Side-chain edits in a minibinder against a FixG immunoglobulin-like domain protein

The target is the FixG C-terminal immunoglobulin-like domain-containing protein from Streptomyces.

Target sequence: MITPSRVAGASEEEDFGASVAREGDLTVYTPTAHGDTLTIPVEITNSSSKRAFYHFTIRITGPDGYDHTAGASLEVVGLYPGTSWPTELTVRDANHTPPEHPRITVEKLERTEHGDS

Starting minibinder sequence: MSEREQAIAFAAKVARELLGLTVSPKNISAVLIAERNGAKYWKAWFDDPNDKNLERIFILQLDGGEWNLIVFLWSKRLA

Computed backbone of the complex, before any changes:
């Protein structure tokens, strides 16, 4: 379970750690492991002048056959101009220890602008 | 109907309308995860009926008696 609660933190800007992947408006930050779960902070920033909807997929791989995809869709909510959406993806795998240094690639990023909202 | 049951019913509706999936309410889990500014946030999740390695997760908001989908998340085990 993930809530978008990584906004608070540093005295001026949120610090999600180092980015490990970027594509378009999507930034993926350094994952953390807790038990059998890998938590992957992501952020989408809409710097355009129009509300936009996003759908993205990342692939997460590591040793011993660790191989997952995960993603999010903002097709219903969307992002207003000049706003960011920080959230966390979770990958649960009871059969593997989450990798300390997973390889993350962005497999898909779709962005659709909305005319007047 | 309890809030949890409402969250599950709404998640089933979202699964049908957004993903084209028919998911029995008894196969949907839900838990209250946060309360902020008078709104309540629920996580609802289920395994895709067509792919047991694919988990669908909805973050839902209950605000003023109205349910909203906030974000749709998913993960899929490939190995």
């Amino acid at each position: 379970m993930i809530t978008p609660s990584r906004v608070a933190g540093a005295s001026e800007e949120e610090d999600f750690g180092a980015s490990v992947a970027r594509e378009g408006d999507l930034t993926v930050y350094t994952p953390t492991a807790h038990g059998d779960t890998l938590t992957i902070p992501v952020e989408i920033t809409n710097s355009s002048s129009k509300r936009a909807f996003y759908h993205f997929t990342i692939r997460i791989t590591g040793p011993d056959g660790y191989d997952h995809t995960a993603g999010a869709s903002l097709e219903v909510v969307g992002l207003y101009p000049g706003t960011s959406w920080p959230t966390e993806l979770t990958v649960r795998d009871a059969n593997h220890t989450p990798p300390e240094h997973p390889r993350i690639t962005v497999e898909k990023l779709e962005r659709t602008e909305h005319g007047d909202s | 109907m309890s809030e949890r049951e409402q969250a599950i019913a709404f998640a089933a509706k979202v699964a049908r309308e957004l993903l084209g999936l028919t998911v029995s309410p008894k196969n949907i889990s839900a838990v209250l995860i946060a309360e902020r500014n008078g709104a309540k946030y629920w996580k609802a999740w289920f395994d895709d009926p067509n792919d047991k390695n694919l988990e669908r997760i909805f973050i839902l908001q209950l605000d003023g008696g109205e349910w909203n989908l906030i974000v749709f998340l998913w993960s899929k085990r490939l190995a």

Every structure and outcome here comes from computation, and none is measured in an assay.

Round 1. With K76E in place, the binder is predicted to underperform the starting design, which remains the baseline. The edit reverses a charge on the binder's fourth strand. Neither version settles into a reliable position on the target, so there are no contacts to explain the loss.

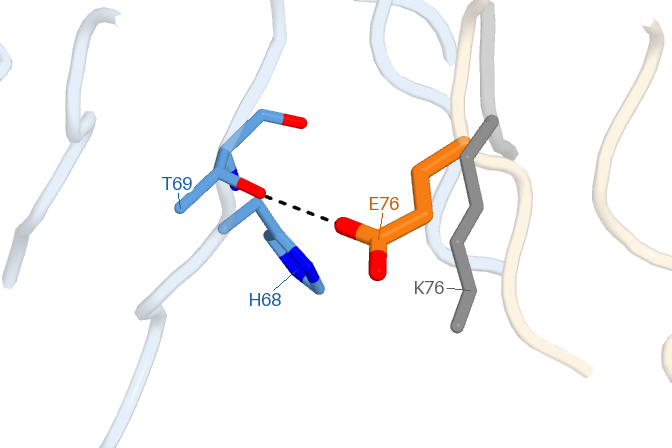
K76E near target H68 and T69, with the old binder laid onto the new pose, the old side chain in gray, the new one in orange and target residues in blue. Here and below, any dashes link polar atoms that lie close in one sampled model; the text counts only contacts that most of the models share.

Round 2. As long as K43L is included, the binder is expected to fall short of the baseline. A charged side chain on the second strand becomes hydrophobic. The placement on the target is again uncertain before and after, which leaves the cause open. The binder keeps K43.

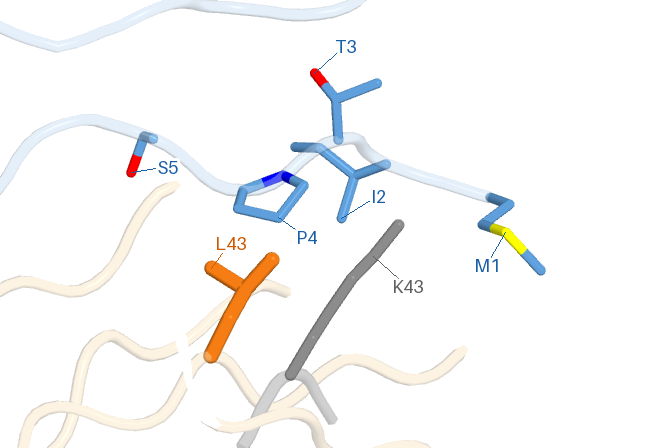
K43L, shown with target residues M1 through S5.

Round 3. Modeling suggests that, upon V71A, the binder gains affinity for the target. The complex now has a credible arrangement, in which A71, on the binder's fourth strand, rests against target W85. Valine usually suits a strand better than alanine does, so the likely explanation is steric: a methyl group may fit beside the bulky tryptophan where a branched side chain does not. V71A enters the baseline.

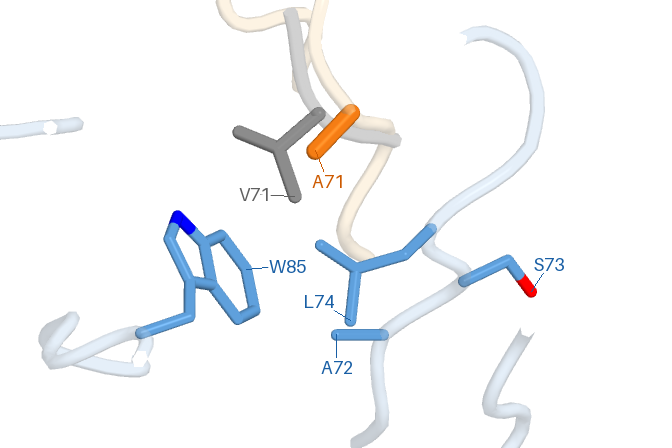
V71A among target A72, S73, L74 and W85.

Round 4. L69Q and L78R are tried together, and predicted binding holds about steady. On the fourth strand, binder L69 lies against target V76, whereas the more polar glutamine only grazes it. In the loop after that strand, binder L78 leans on target D67, H68 and T69 and shares a backbone hydrogen bond with D67. Arginine preserves all of this and also reaches target R59, bringing like charges close together. Extra packing may offset the repulsion, but the effects of the two edits cannot be separated. Neither is kept.

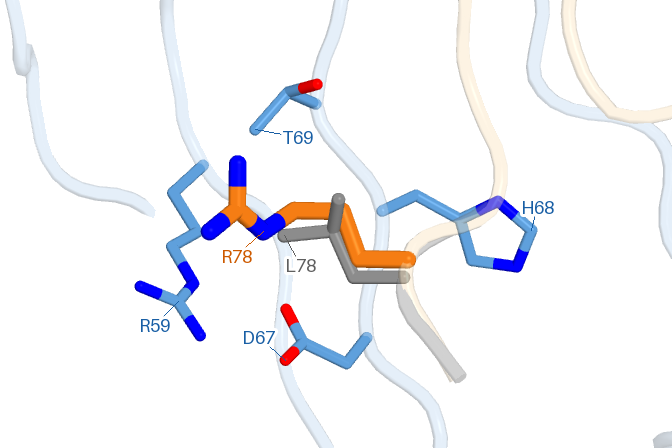
L78R beside target R59, D67, H68 and T69.

Round 5. In the model, I59F together with L78V makes the binder less sticky toward the target. Binder position 59, on the third strand, has no consistent contact with the target as either isoleucine or phenylalanine. V78 keeps the leucine's packing partners and its backbone bond to target D67, yet the binder as a whole shifts. The added ring might disturb the binder's own packing, or the shorter valine might fit less snugly; the contacts do not say which. The baseline is unchanged.

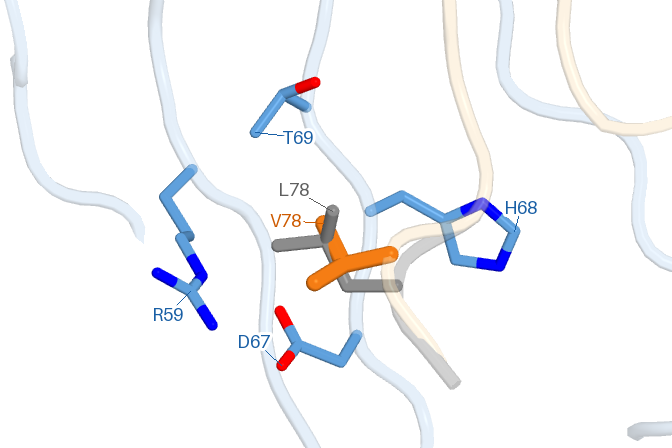
L78V beside target R59, D67, H68 and T69.

Round 6. With K76S in place, the binder is predicted to underperform the baseline by a wide margin. Binder K76 makes a backbone hydrogen bond with target T69, and with serine the complex no longer has a dependable arrangement. Serine has the same backbone groups, so that bond alone cannot explain the result. Since glutamate also lost ground in round 1, lysine's positive charge or long aliphatic stem may help position this end of the strand. K76 stays.

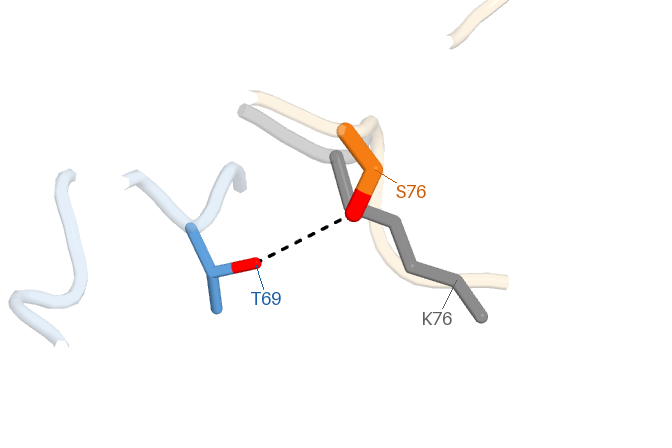
K76S next to target T69.

Round 7. As long as L73W is included, the binder is expected to trail far behind the baseline. Binder L73, on the fourth strand, sits against target A72 and L89, a small hydrophobic patch. With tryptophan, the binder cannot be placed with confidence. The rigid indole is probably too large for the space, even though its hydrophobic character suits the patch. The edit is dropped.

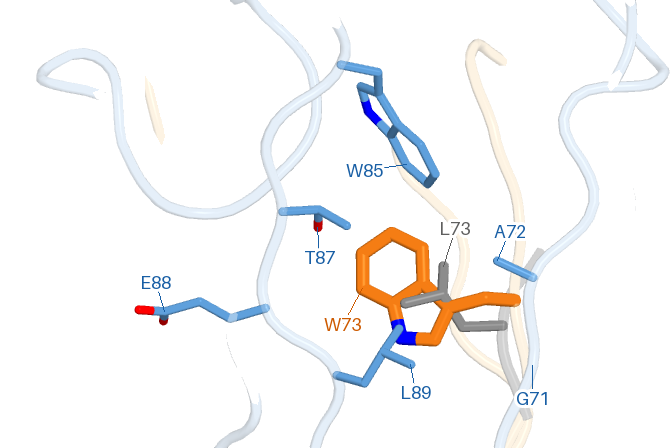
L73W with target G71, A72, W85, T87, E88 and L89.

Round 8. Modeling suggests that, upon F72R and L73M, the binder gains a great deal of affinity. On the fourth strand, binder F72 lies over target S73 and E75 and forms a backbone hydrogen bond with S73. Arginine keeps that bond and the packing against E75, and adds a salt bridge to E75. Next door, methionine touches target A72 and L89 just as leucine did. Giving an acidic residue a positive partner in place of an aromatic ring is the more obvious chemical gain, although this round alone cannot divide the credit. Both edits join V71A in the baseline.

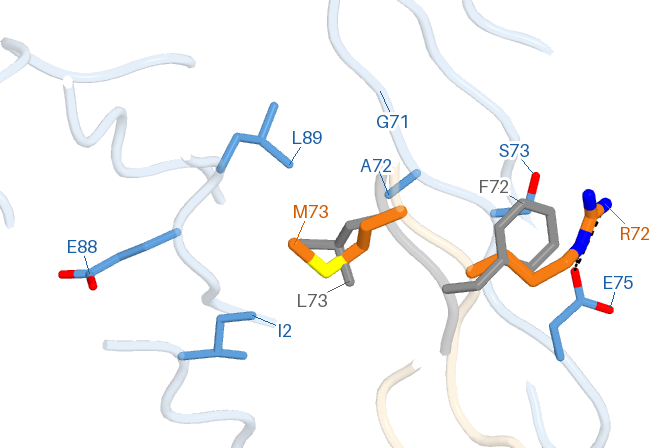
F72R and L73M with nearby target residues, including A72, S73, E75 and L89.

Round 9. L69K is tried, and predicted binding drops sharply. In the current baseline, binder L69 rests against target E75, and lysine replaces that packing with a salt bridge. This looks attractive in isolation, but E75 already pairs with binder R72. Another positive charge may compete with the arginine or repel it, while giving up leucine's nonpolar contact. A salt bridge has to be judged together with its neighbors. L69 is retained.

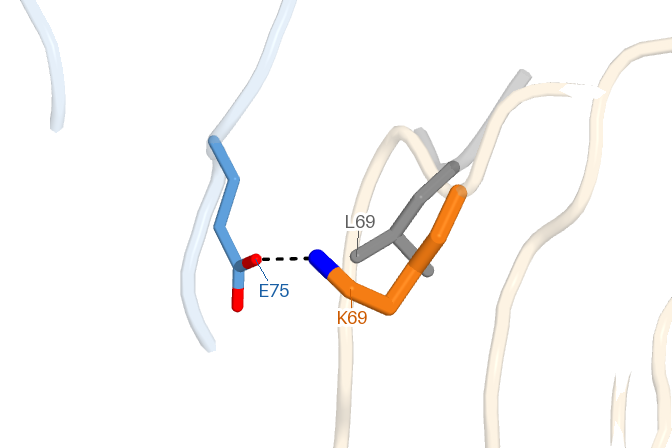
L69K next to target E75.

Round 10. In the model, L78A renders the binder less sticky toward the target. Alanine keeps the backbone bond and the packing with target D67, but it no longer reaches H68 or T69. Side-chain length seems to matter in this loop. That reading also fits the paired edits, in which the design with a long arginine held level and the one with a short valine fell back. L78 stays.

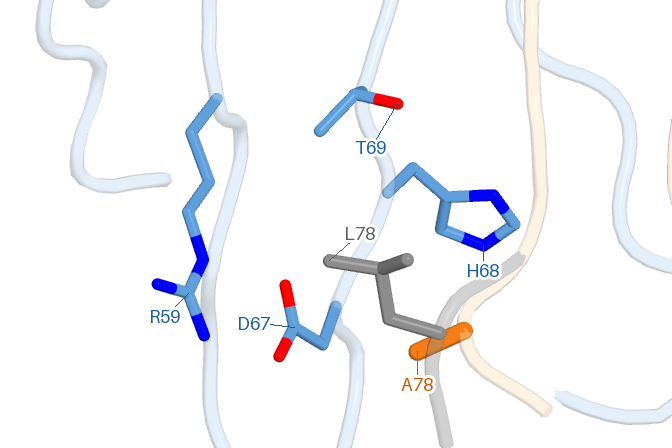
L78A beside target R59, D67, H68 and T69.

Round 11. With W74V in place, the binder is predicted to do worse than the baseline. Binder W74, on the fourth strand, spreads across target T57, T69, A70 and G71 and makes a backbone hydrogen bond with G71. Valine keeps the bond but touches only G71. Nearby, binder M73 picks up target T87, while binder S75 loses target A70 and V91. Glycine has no side chain, so G71 probably leaves an open surface that a broad ring covers much better than valine can. The edit is not kept.

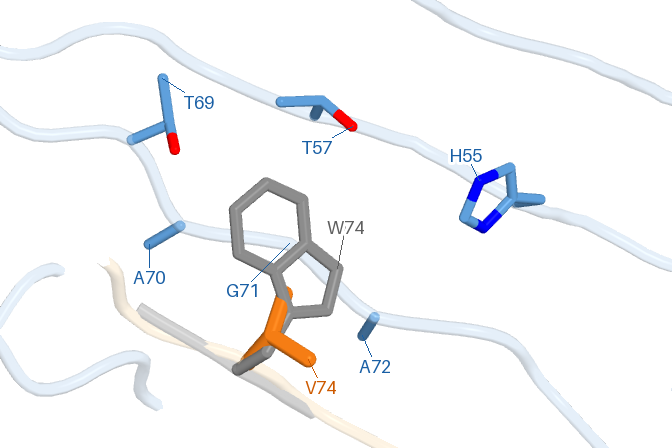
W74V with target H55, T57 and T69 through A72.

Round 12. As long as W74N is included, the binder is expected to underperform the baseline. Asparagine preserves the backbone bond to target G71 but none of the tryptophan's packing. New contacts from binder M73 to target T87 and from binder L78 to target R59 evidently do not compensate. Both a nonpolar and a polar replacement lose ground here, which points to the size of the ring as the useful property. W74 remains.

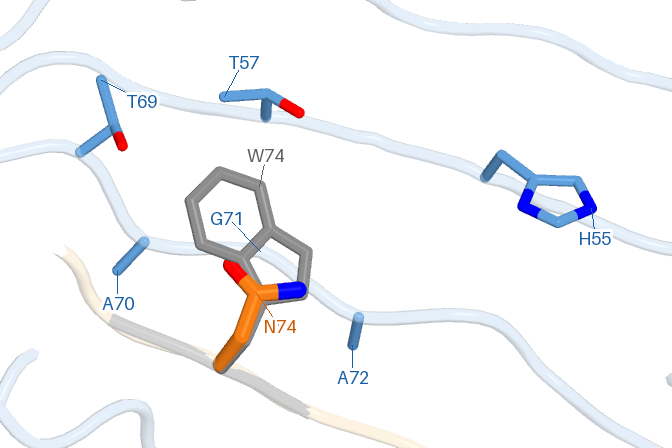
W74N with target H55, T57 and T69 through A72.

Round 13. Modeling suggests that, upon I70M, the binder retains about the same affinity. This fourth-strand residue keeps its backbone hydrogen bond with target E75, while its side chain trades target V7 for V76. One hydrophobic contact appears to be worth about as much as the other. The baseline keeps I70.

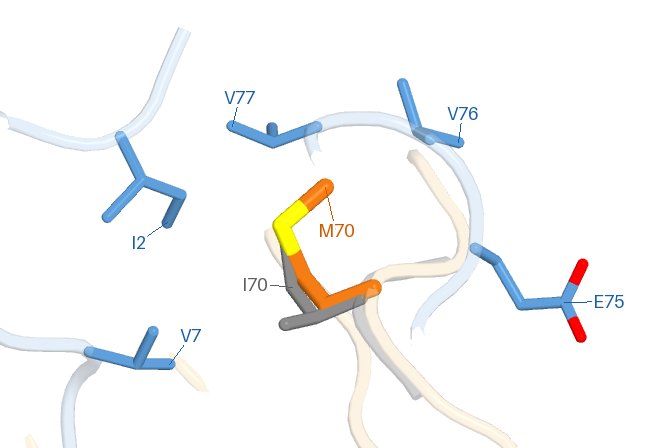
I70M among target I2, V7, E75, V76 and V77.

Round 14. I57F is tried, and predicted binding rises. Binder I57, on the third strand, makes no lasting contact with the target, whereas phenylalanine reaches target T90. Binder M73 also gains contact with target T87. The longer, flat side chain probably bridges a gap to the threonine, widening the interface beside the fourth strand. I57F is carried into the baseline.

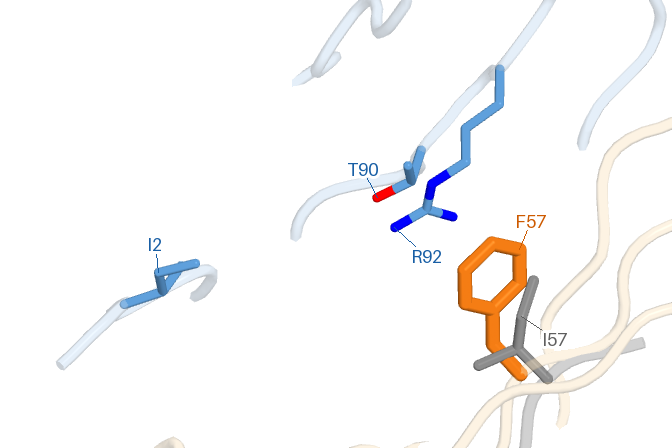
I57F with target I2, T90 and R92.

Round 15. In the model, F57L leaves the binder less sticky toward the target. Leucine loses the contact with target T90 and, like the earlier isoleucine, finds no stable partner on the target. Hydrophobicity alone therefore seems insufficient at this position, which appears to need the reach or shape of the ring. F57 stays.

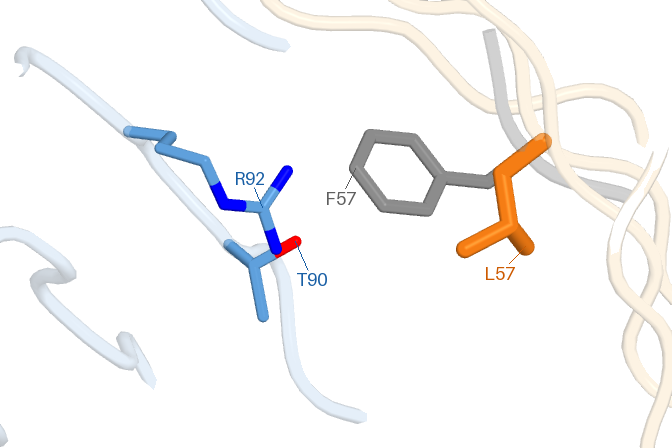
F57L beside target T90 and R92.

Round 16. With M73L in place, the binder is predicted to roughly match the baseline. Leucine still meets target A72 and L89, and losing T87 has little apparent cost. This edit undoes half of round 8 while leaving binder R72 intact, so F72R probably supplied most of that large gain, with the caveat that the binder now also carries F57. The baseline keeps M73.

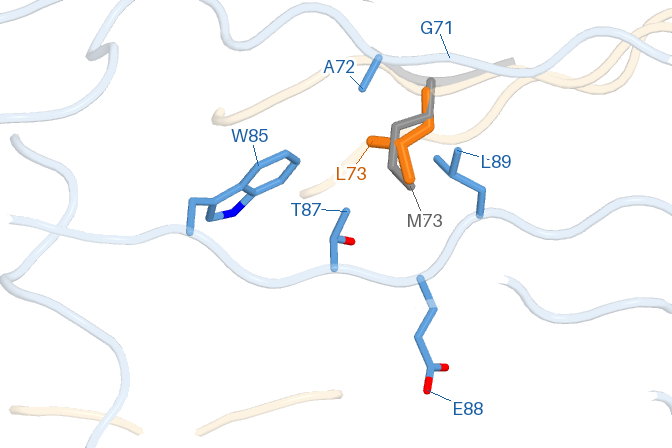
M73L with target G71, A72, W85, T87, E88 and L89.

Round 17. As long as R77S is included, the binder is expected to bind less well than the baseline. Binder R77, at the end of the fourth strand, lies against target H68, while serine only brushes D67 and H68. Contacts also disappear farther along the strand: binder I70 loses its backbone bond to target E75, and binder A71 and R72 lose their packing against target L74 and E75, respectively. The long arginine may steady one end of the strand and so help seat the rest. R77 is retained.

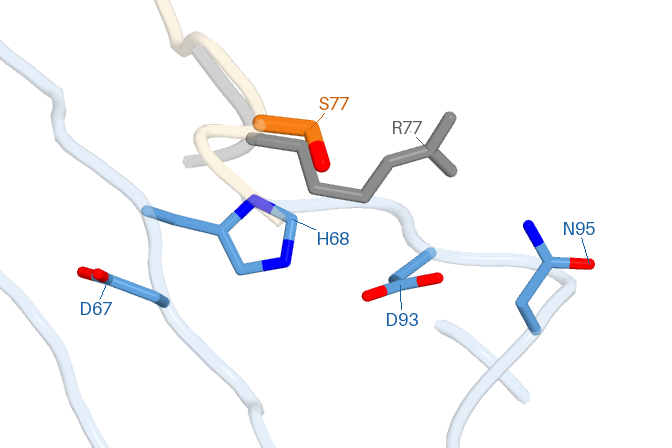
R77S with target D67, H68, D93 and N95.

Round 18. A79N is tried, and predicted binding holds about steady. Alanine, in the loop at the binder's C-terminus, has no persistent contact with the target, whereas asparagine forms a hydrogen bond to the backbone of target G65. At a chain end that is likely mobile and exposed, such a bond may do little more than replace one to water. The edit is not adopted.

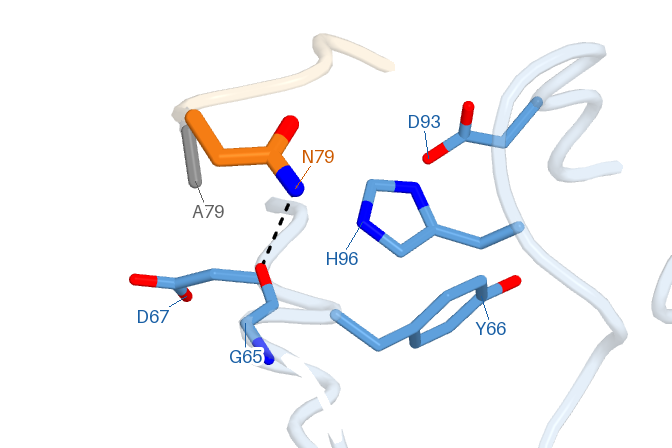
A79N with target G65, Y66, D67, D93 and H96.

The best design overall is the baseline set in round 14. It carries I57F, V71A, F72R and L73M, and is predicted to bind far better than the start.

Final sequence: MSEREQAIAFAAKVARELLGLTVSPKNISAVLIAERNGAKYWKAWFDDPNDKNLERFFILQLDGGEWNLIARMWSKRLA

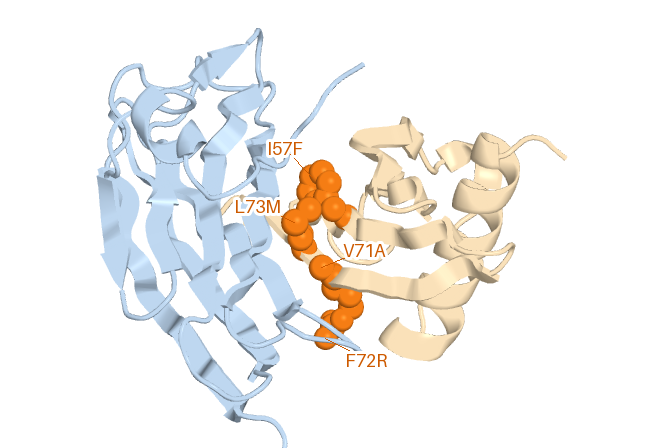
The whole final complex, with the target in pale blue, the binder in pale orange and the side chains changed by I57F, V71A, F72R and L73M as orange spheres.

The predictions favor a binder that lays a strand alongside target residues D67 to E75. Backbone hydrogen bonds set the register, joining binder I70, R72, W74, K76 and L78 to target E75, S73, G71, T69 and D67, respectively. Around this pairing, binder S75 and K43 hydrogen-bond to the backbone of target T90 and E88, respectively, and binder E55 forms a salt bridge with target R92. S75 and E55 are never varied, so their importance is untested.

Among the binder's side chains, the predictions favor a small residue at 71 against target W85, arginine at 72 for target E75, and methionine or leucine at 73 over target A72 and L89. Aromatic rings do best at 74, where tryptophan covers the surface around target G71, and at 57, where phenylalanine reaches target T90. Long side chains are preferred toward the end of the chain, as in K76, R77 and L78. Position 70 accepts isoleucine or methionine, and 79 accepts alanine or asparagine.

The predictions most strongly disfavor tryptophan at binder position 73, serine at 76, and lysine at 69 when R72 already serves target E75. They also count against smaller side chains at 57, 74, 77 and 78 and, with less structural support, against glutamate at 76 and leucine at 43. An added polar contact is not enough by itself: the favored side chains fit the space available and suit the charges already there.